Antibody Fv variants against mouse D-dopachrome decarboxylase

A loop aspartate, held by both its side chain and its backbone, marks this site on mouse D-dopachrome decarboxylase. The starting Fv meets that loop mainly through VH and the neighbouring helices mainly through VL. Every structure and binding outcome here comes from computational prediction, not measurement.

Target: PFVELETNLPASRIPAGLENRLCAATATILDKPEDRVSVTIRPGMTLLMNKSTEPCAHLLVSSIGVVGTAEQNRTHSASFFKFLTEELSLDQDRIVIRFFPLEAWQIGKKGTVMTFL

Starting design: VH: EVQLLESGGGLVQPGGSLRLSCAASGFIDDYDLFSWVRQAPGKGLEWVSSIKGSGSSTYYADSVKGRFTISRDNSKNTLYLQMNSLRAEDTAVYYCARKRFLSSRVPIGTIVWGQGTTVTVSS VL: QAVLTQPASLSASPGASASLTCTLRSGSRVIFITVYWYQQKPGSPPQYLLRYFTDLNKQQGSGVPSRFSGSKDASANAGILLISGLQSEDEADYYCMILGKLRFVFGGGTKLTVL

Predicted starting complex, target first:
Amino acid sequence: PFVELETNLPASRIPAGLENRLCAATATILDKPEDRVSVTIRPGMTLLMNKSTEPCAHLLVSSIGVVGTAEQNRTHSASFFKFLTEELSLDQDRIVIRFFPLEAWQIGKKGTVMTFL
Amino acid sequence: EVQLLESGGGLVQPGGSLRLSCAASGFIDDYDLFSWVRQAPGKGLEWVSSIKGSGSSTYYADSVKGRFTISRDNSKNTLYLQMNSLRAEDTAVYYCARKRFLSSRVPIGTIVWGQGTTVTVSS
Amino acid sequence: QAVLTQPASLSASPGASASLTCTLRSGSRVIFITVYWYQQKPGSPPQYLLRYFTDLNKQQGSGVPSRFSGSKDASANAGILLISGLQSEDEADYYCMILGKLRFVFGGGTKLTVL
Repeated sequence: PFVELETNLPASRIPAGLENRLCAATATILDKPEDRVSVTIRPGMTLLMNKSTEPCAHLLVSSIGVVGTAEQNRTHSASFFKFLTEELSLDQDRIVIRFFPLEAWQIGKKGTVMTFL
Repeated sequence: EVQLLESGGGLVQPGGSLRLSCAASGFIDDYDLFSWVRQAPGKGLEWVSSIKGSGSSTYYADSVKGRFTISRDNSKNTLYLQMNSLRAEDTAVYYCARKRFLSSRVPIGTIVWGQGTTVTVSS
Repeated sequence: QAVLTQPASLSASPGASASLTCTLRSGSRVIFITVYWYQQKPGSPPQYLLRYFTDLNKQQGSGVPSRFSGSKDASANAGILLISGLQSEDEADYYCMILGKLRFVFGGGTKLTVL
């Protein structure tokens, strides 16, 4: 799985160790091995959400087989929102999550695609 | 349905060696996590060692590092625990356990346990 | 290194409820960790009861009665196994477990006695 956190919070406002805690939380939420989770944090972005530049965040979640239905994503969303509101001190209306179902052939690794690994 | 069957337990003297086996039935995903967990008489459960289904990553409790080696058969049907320099405190029932992660072949993540094999280390 | 602490024993009457705690002693917060619960009777391997992450992300083991349920106490950093309507067959050892960095971490177990 891939999780990418984009926020207009400055880097100084990102809690220390957030990348590791987001990695572990993602592994639990998606029931995937922790060493298969890739985390990116992009602070200091220019973001406009609901006509406001107040602190906000986008979370992008990409995975094979576990983000493909409304029922799955409803469960994931609840858990990720709890994580993000507690870690970043953001109101729920300042967070948006986008889910991207992937197929194995869309992920390159070791010079090939996950279909053949 | 995956079943796990341990074997290779027995009586051994301190300082001796023993090799445990865990036969797994069914498909083995490269990312499954296989573990050895032990329980000394009258005591709780203690994680001992883990290996991925691929054989690519191994993990050990501090109490067994350098003495125990977890491995897999090339056919990917059997896990082993090579136990060297055995001590009295290694006396326990040894369980094999398998954590299956969600995948296209595993729609519900589970942990399955074997029945256990007994290791006794005494003079 | 994560440590799970459970009370060594707990007693309760038939028909009552028992609340078994599993406290995580580390820098990690239990609210972001799935807690697994196992029942063990003498001479048998542990049997899976349930796992609990959140009310929307939990699973009851196959054949496990609904009177077994999981929850968490965030202020105590603890997982909770609740057994309501206690029956004599619920007398057993109960273990909590988490999967930390691809290792199993077990609590010391709680012996539940049903008087």

Numbering is sequential along each chain, not by an antibody scheme. Binder residues carry VH or VL; the rest, including that aspartate, Asp31, are the target's. Each variant is built on and compared with the incumbent, the best design so far, which only a higher-ranking variant displaces.

Variant 1. With valine in place of VL Phe32, phenylalanine in place of VL Leu56 and serine in place of VL Lys101, the design ranks far lower. VL Phe32 in CDR-L1 rests against Phe83 and Glu86, while the other two only graze the target. The variant cannot be placed reliably, leaving the cause unresolved.

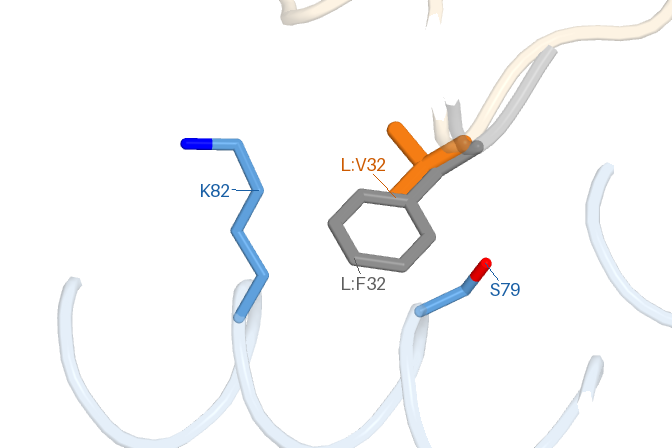
Valine (orange) in place of VL Phe32 (gray) near target Ser79 and Lys82 (blue), with the old binder overlaid on the new pose. Throughout, dashed lines are the polar contacts of just the one model drawn; a bond that most other predictions lack is treated as absent in the text.

Variant 2. Phenylalanine in place of VL Ile31 leaves the ranking about level. The ring lies against Lys82, which the CDR-L1 isoleucine only brushes, but VH Tyr31 loses its hydrogen bond to Arg36. These changes may offset each other.

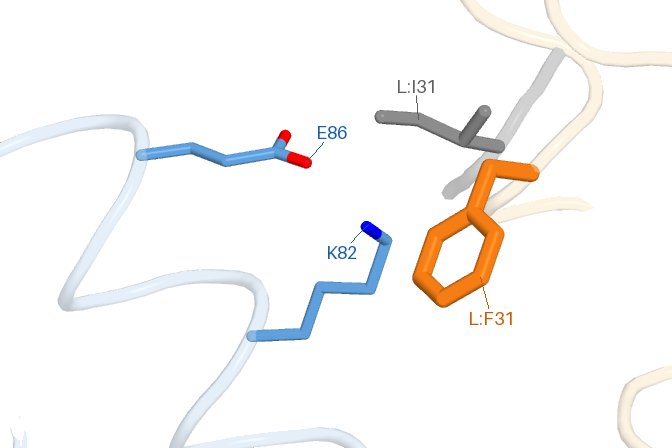
Phenylalanine in place of VL Ile31, beside target Lys82 and Glu86.

Variant 3. For isoleucine in place of VL Phe32, the predicted effect is negative. The ring that meets Phe83 and Glu86 is gone and the pose becomes uncertain, suggesting that isoleucine cannot stand in for it in this background.

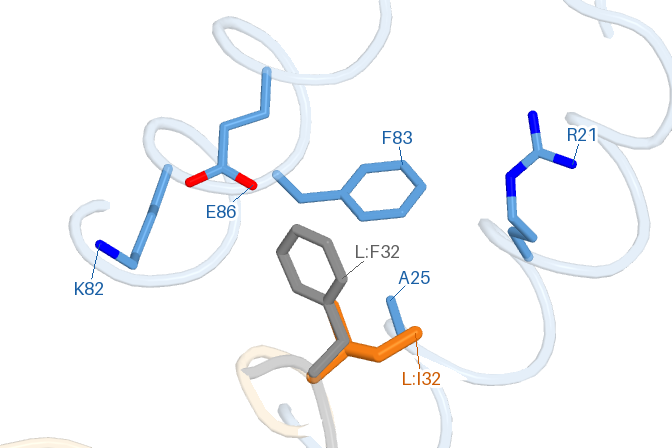
Isoleucine in place of VL Phe32, near target Ala25, Phe83 and Glu86.

Variant 4. Aspartate in place of VH Tyr31, valine in place of VL Phe32 and leucine in place of VL Phe53 have a roughly neutral predicted effect. In CDR-H1, a hydrogen bond to Arg36 becomes a salt bridge, though near the like-charged Asp35. The smaller VL side chains keep Phe83, Thr28 and Ile29 but give up Glu86 and Ser79.

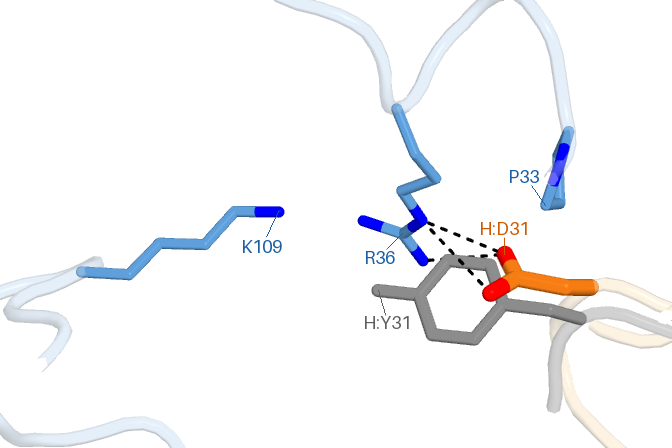
Aspartate in place of VH Tyr31, near target Pro33 and Arg36.

Variant 5. Phenylalanine in place of VL Lys101 is expected to reduce affinity sharply. The CDR-L3 lysine hardly reaches Glu34 and the variant has no dependable pose, so the contacts do not explain the size of the loss.

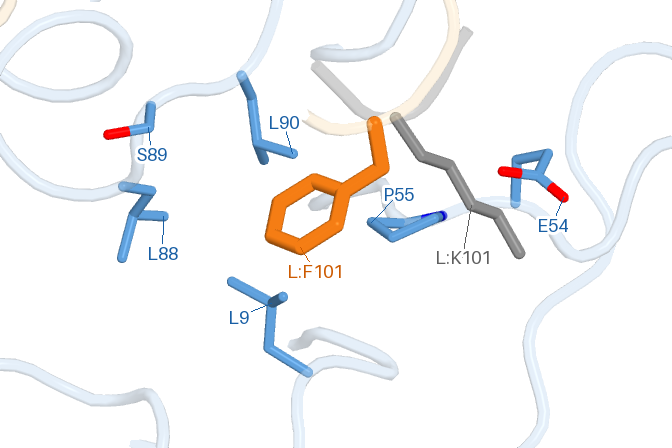
Phenylalanine in place of VL Lys101 near target Glu54, Pro55 and Leu88, with the old binder overlaid on the new pose.

Variant 6. Threonine in place of VH Phe101, tyrosine in place of VH Leu102 and glutamine in place of VL Phe53 together rank far lower. The original CDR-H3 pair covers Asp31, Lys32, Pro33 and Val66, while the CDR-L2 ring covers Thr28, Ile29 and Ser79. Disturbing both patches may be why no clear pose emerges.

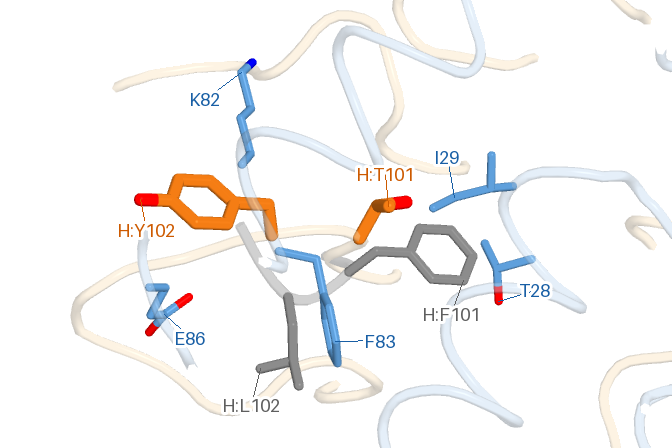
Threonine and tyrosine in place of VH Phe101 and VH Leu102 near target Thr28 and Phe83, with the old binder overlaid on the new pose.

Variant 7. With proline in place of VH Ser104, isoleucine in place of VL Phe32 and tyrosine in place of VL Ile33, the design ranks higher and becomes the incumbent. The CDR-H3 proline reaches Ile64, where serine has no steady partner. VL Ile32 sits against Ala25 and Phe83, its backbone hydrogen-bonded to Thr28, which the tyrosine only skims. The VL Lys101 backbone also bonds to Glu34. Since this isoleucine alone ranks lower, its companions probably matter.

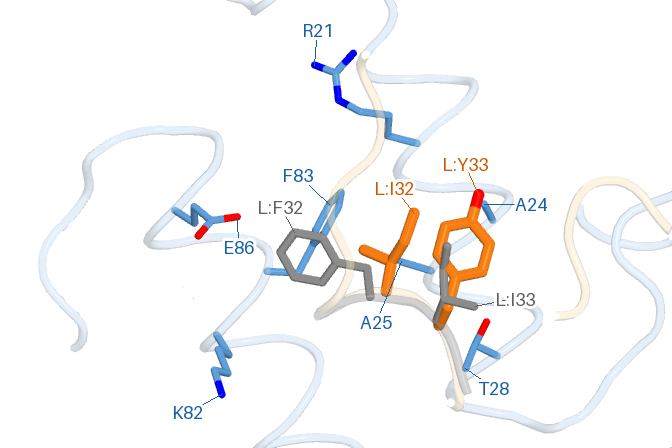
Isoleucine and tyrosine in place of VL Phe32 and VL Ile33, near target Ala25, Thr28 and Phe83.

Variant 8. Glutamine in place of VH Phe101 has a strongly negative predicted effect. The ring spans Asp31, Lys32 and Pro33, and without it the pose is uncertain. A flexible, polar amide probably cannot supply that broad packing surface.

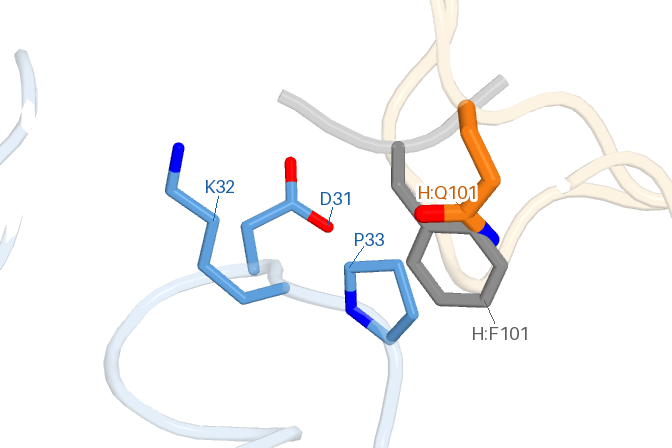
Glutamine in place of VH Phe101, beside target Asp31, Lys32 and Pro33.

Variant 9. Proline in place of VH Leu102, leucine in place of VL Ile31 and asparagine in place of VL Thr34 are expected to reduce affinity. Proline lacks an amide hydrogen, and the backbone bond to Asp31 disappears, as does contact with Val66. These losses plausibly outweigh new CDR-L1 packing against Phe83 and Thr28.

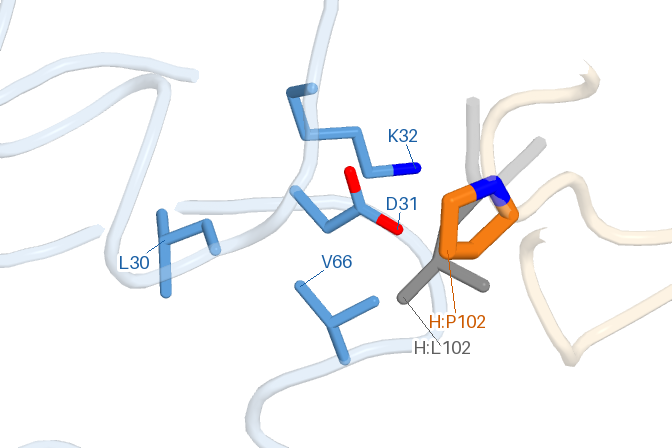
Proline in place of VH Leu102, near target Asp31, Lys32 and Val66.

Variant 10. With phenylalanine in place of VH Tyr31, asparagine in place of VH Leu102 and leucine in place of VL Ile32, the ranking is essentially unchanged. Phenylalanine keeps Arg36 but loses Pro33, and leucine adds Arg21. Asparagine gives up Val66 yet preserves the backbone pairing with Asp31, which may matter more.

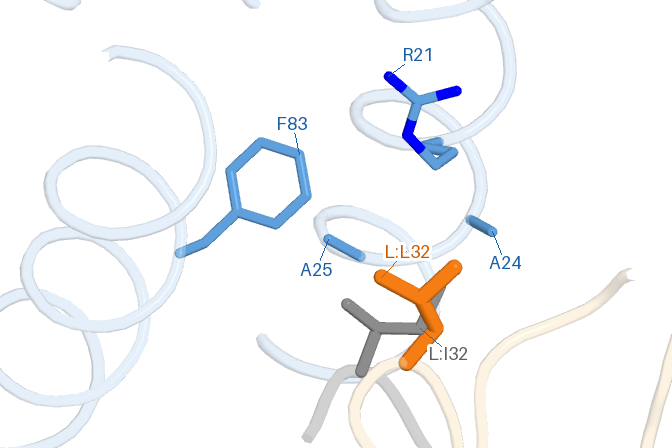
Leucine in place of VL Ile32, near target Arg21, Ala25 and Phe83.

Variant 11. For methionine in place of VL Ile32, tyrosine in place of VL Phe53 and arginine in place of VL Leu102, the predicted effect is strongly negative. No trustworthy pose results. Added polarity may suit neither the ring's seat on Thr28 and Ile29 nor the CDR-L3 leucine's on Pro33 and Asp35, but no replacement is isolated.

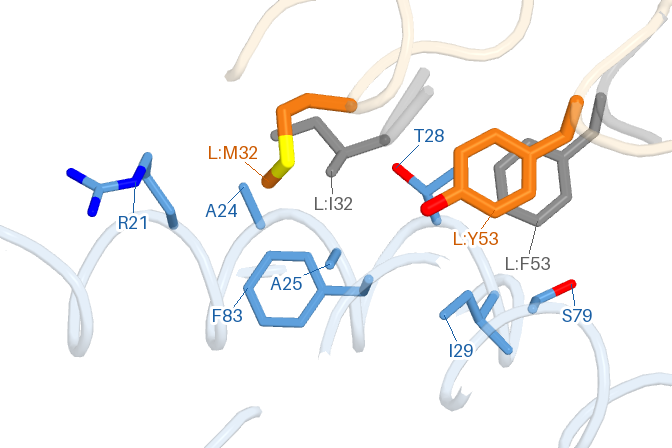
Methionine and tyrosine in place of VL Ile32 and VL Phe53, near target Ala25, Ile29 and Phe83.

Variant 12. Tryptophan in place of VH Pro104, tyrosine in place of VL Thr34 and tyrosine in place of VL Phe53 rank far lower as a set. All add bulk where the incumbent approaches Ile64, Thr28 or Ile29. Crowding is possible, though the pose is too uncertain to tell.

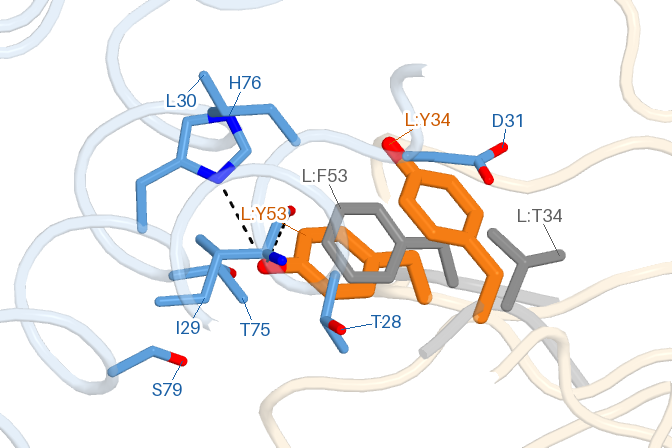
Tyrosines in place of VL Thr34 and VL Phe53 near target Thr28 and Ile29, with the old binder overlaid on the new pose.

Variant 13. Aspartate in place of VH Tyr31, serine in place of VH Gly109 and asparagine in place of VL Thr34 are expected to enhance affinity, and all carry forward. VH Asp31 retains packing against Pro33 and Arg36 and forms a salt bridge with the latter. The CDR-H3 serine hydrogen-bonds to target Asp31, while asparagine, like threonine, only grazes Thr28. The new polar bonds are the likely contributors, though neither is tested alone.

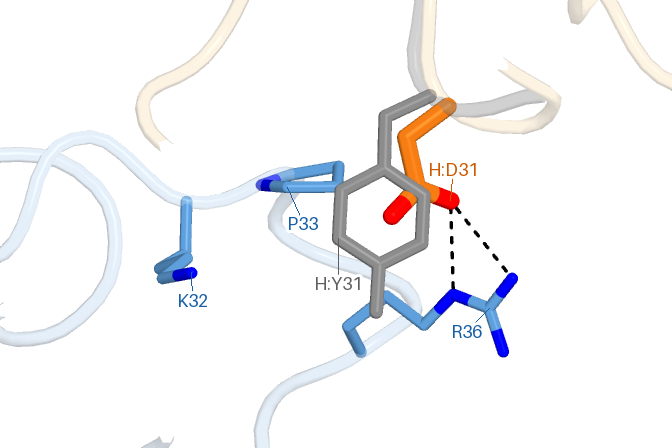
Aspartate in place of VH Tyr31, beside target Lys32, Pro33 and Arg36.

Variant 14. Phenylalanine in place of VL Leu102 ranks lower. The ring adds Glu34 to leucine's contacts with Pro33 and Asp35, but VL Lys101 loses its backbone bond to Glu34 and VH Asp31 comes near the like-charged Asp35. The extra bulk seems to unsettle its surroundings.

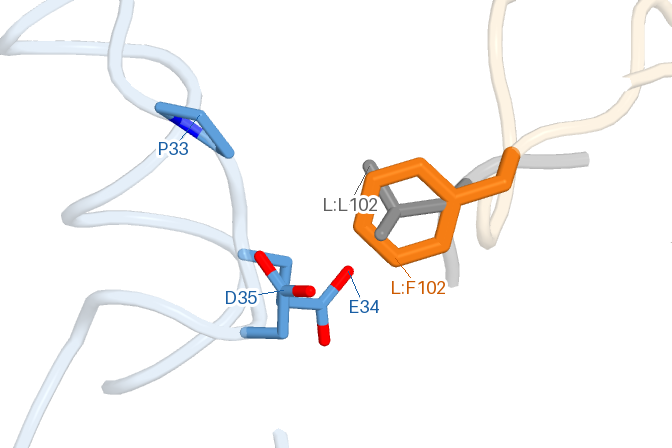
Phenylalanine in place of VL Leu102, beside target Pro33, Glu34 and Asp35.

Variant 15. Valine in place of VL Ile32 has a positive predicted effect and joins the incumbent. It keeps Arg21, Ala25, Phe83 and the backbone bond to Thr28, and both it and VL Tyr33 now reach Ala24. VL Arg29 trades its Glu86 salt bridge for contact with Arg21. The shorter side chain may let CDR-L1 settle closer to the helix.

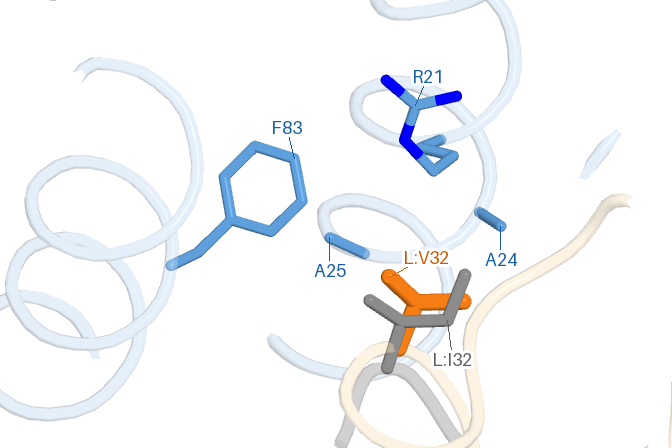
Valine in place of VL Ile32, among target Arg21, Ala24, Ala25 and Phe83.

Variant 16. With asparagine in place of VH Lys52, methionine in place of VL Tyr33 and histidine in place of VL Phe53, the design ranks far lower. CDR-H2 loses its salt bridge to Asp35, methionine lets go of Ala24, and histidine keeps Thr28 but not Ile29. Lost charge pairing and lost nonpolar contact may both contribute.

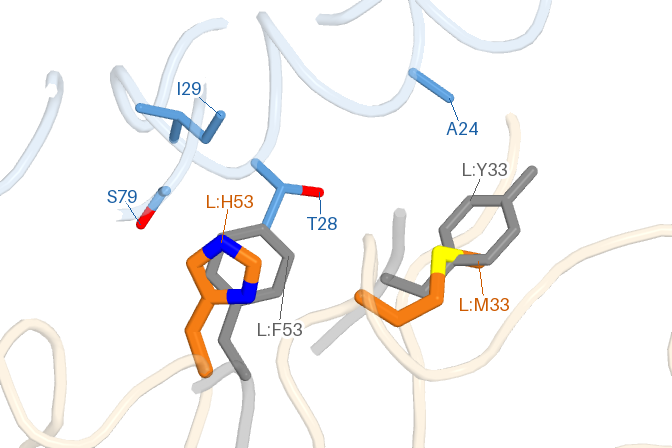
Methionine and histidine in place of VL Tyr33 and VL Phe53, near target Ala24, Thr28 and Ile29.

The best design is variant 15, which ranks far higher than the start and has a confidently predicted interface: VH: EVQLLESGGGLVQPGGSLRLSCAASGFIDDDDLFSWVRQAPGKGLEWVSSIKGSGSSTYYADSVKGRFTISRDNSKNTLYLQMNSLRAEDTAVYYCARKRFLSPRVPISTIVWGQGTTVTVSS VL: QAVLTQPASLSASPGASASLTCTLRSGSRVIVYNVYWYQQKPGSPPQYLLRYFTDLNKQQGSGVPSRFSGSKDASANAGILLISGLQSEDEADYYCMILGKLRFVFGGGTKLTVL

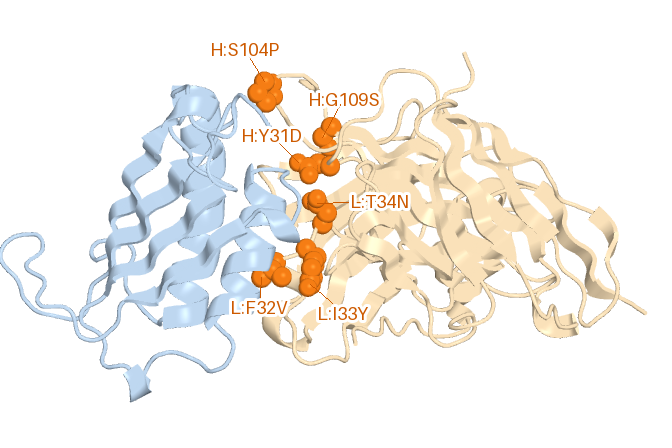
The final complex, with the target pale blue, the binder pale orange and side chains that differ from the start as orange spheres.

At the target's Asp31 loop, the predictions favor an aromatic ring at VH 101 and a residue at VH 102 whose backbone can donate a hydrogen bond, with VH Lys99 and VH Ser109 engaging the aspartate. Alongside, they favor complementary charges: VH Lys52 for Asp35 and VH Asp31 for Arg36. VH Pro104 extends the contact to Ile64. The support for VH 31, 52, 104 and 109 comes only from combined replacements.

On the helices, they favor a compact hydrophobic residue at VL 32, given the accompanying changes, and a nonpolar one at VL 53 over Thr28 and Ile29. Every variant with a more polar residue at VL 53 ranks far lower, though always with other replacements present. In CDR-L3, VL Lys101 and VL Leu102 each outrank phenylalanine. The predictions argue against that added bulk, against polar substitutes for VH Phe101 and, less directly, against proline at VH 102.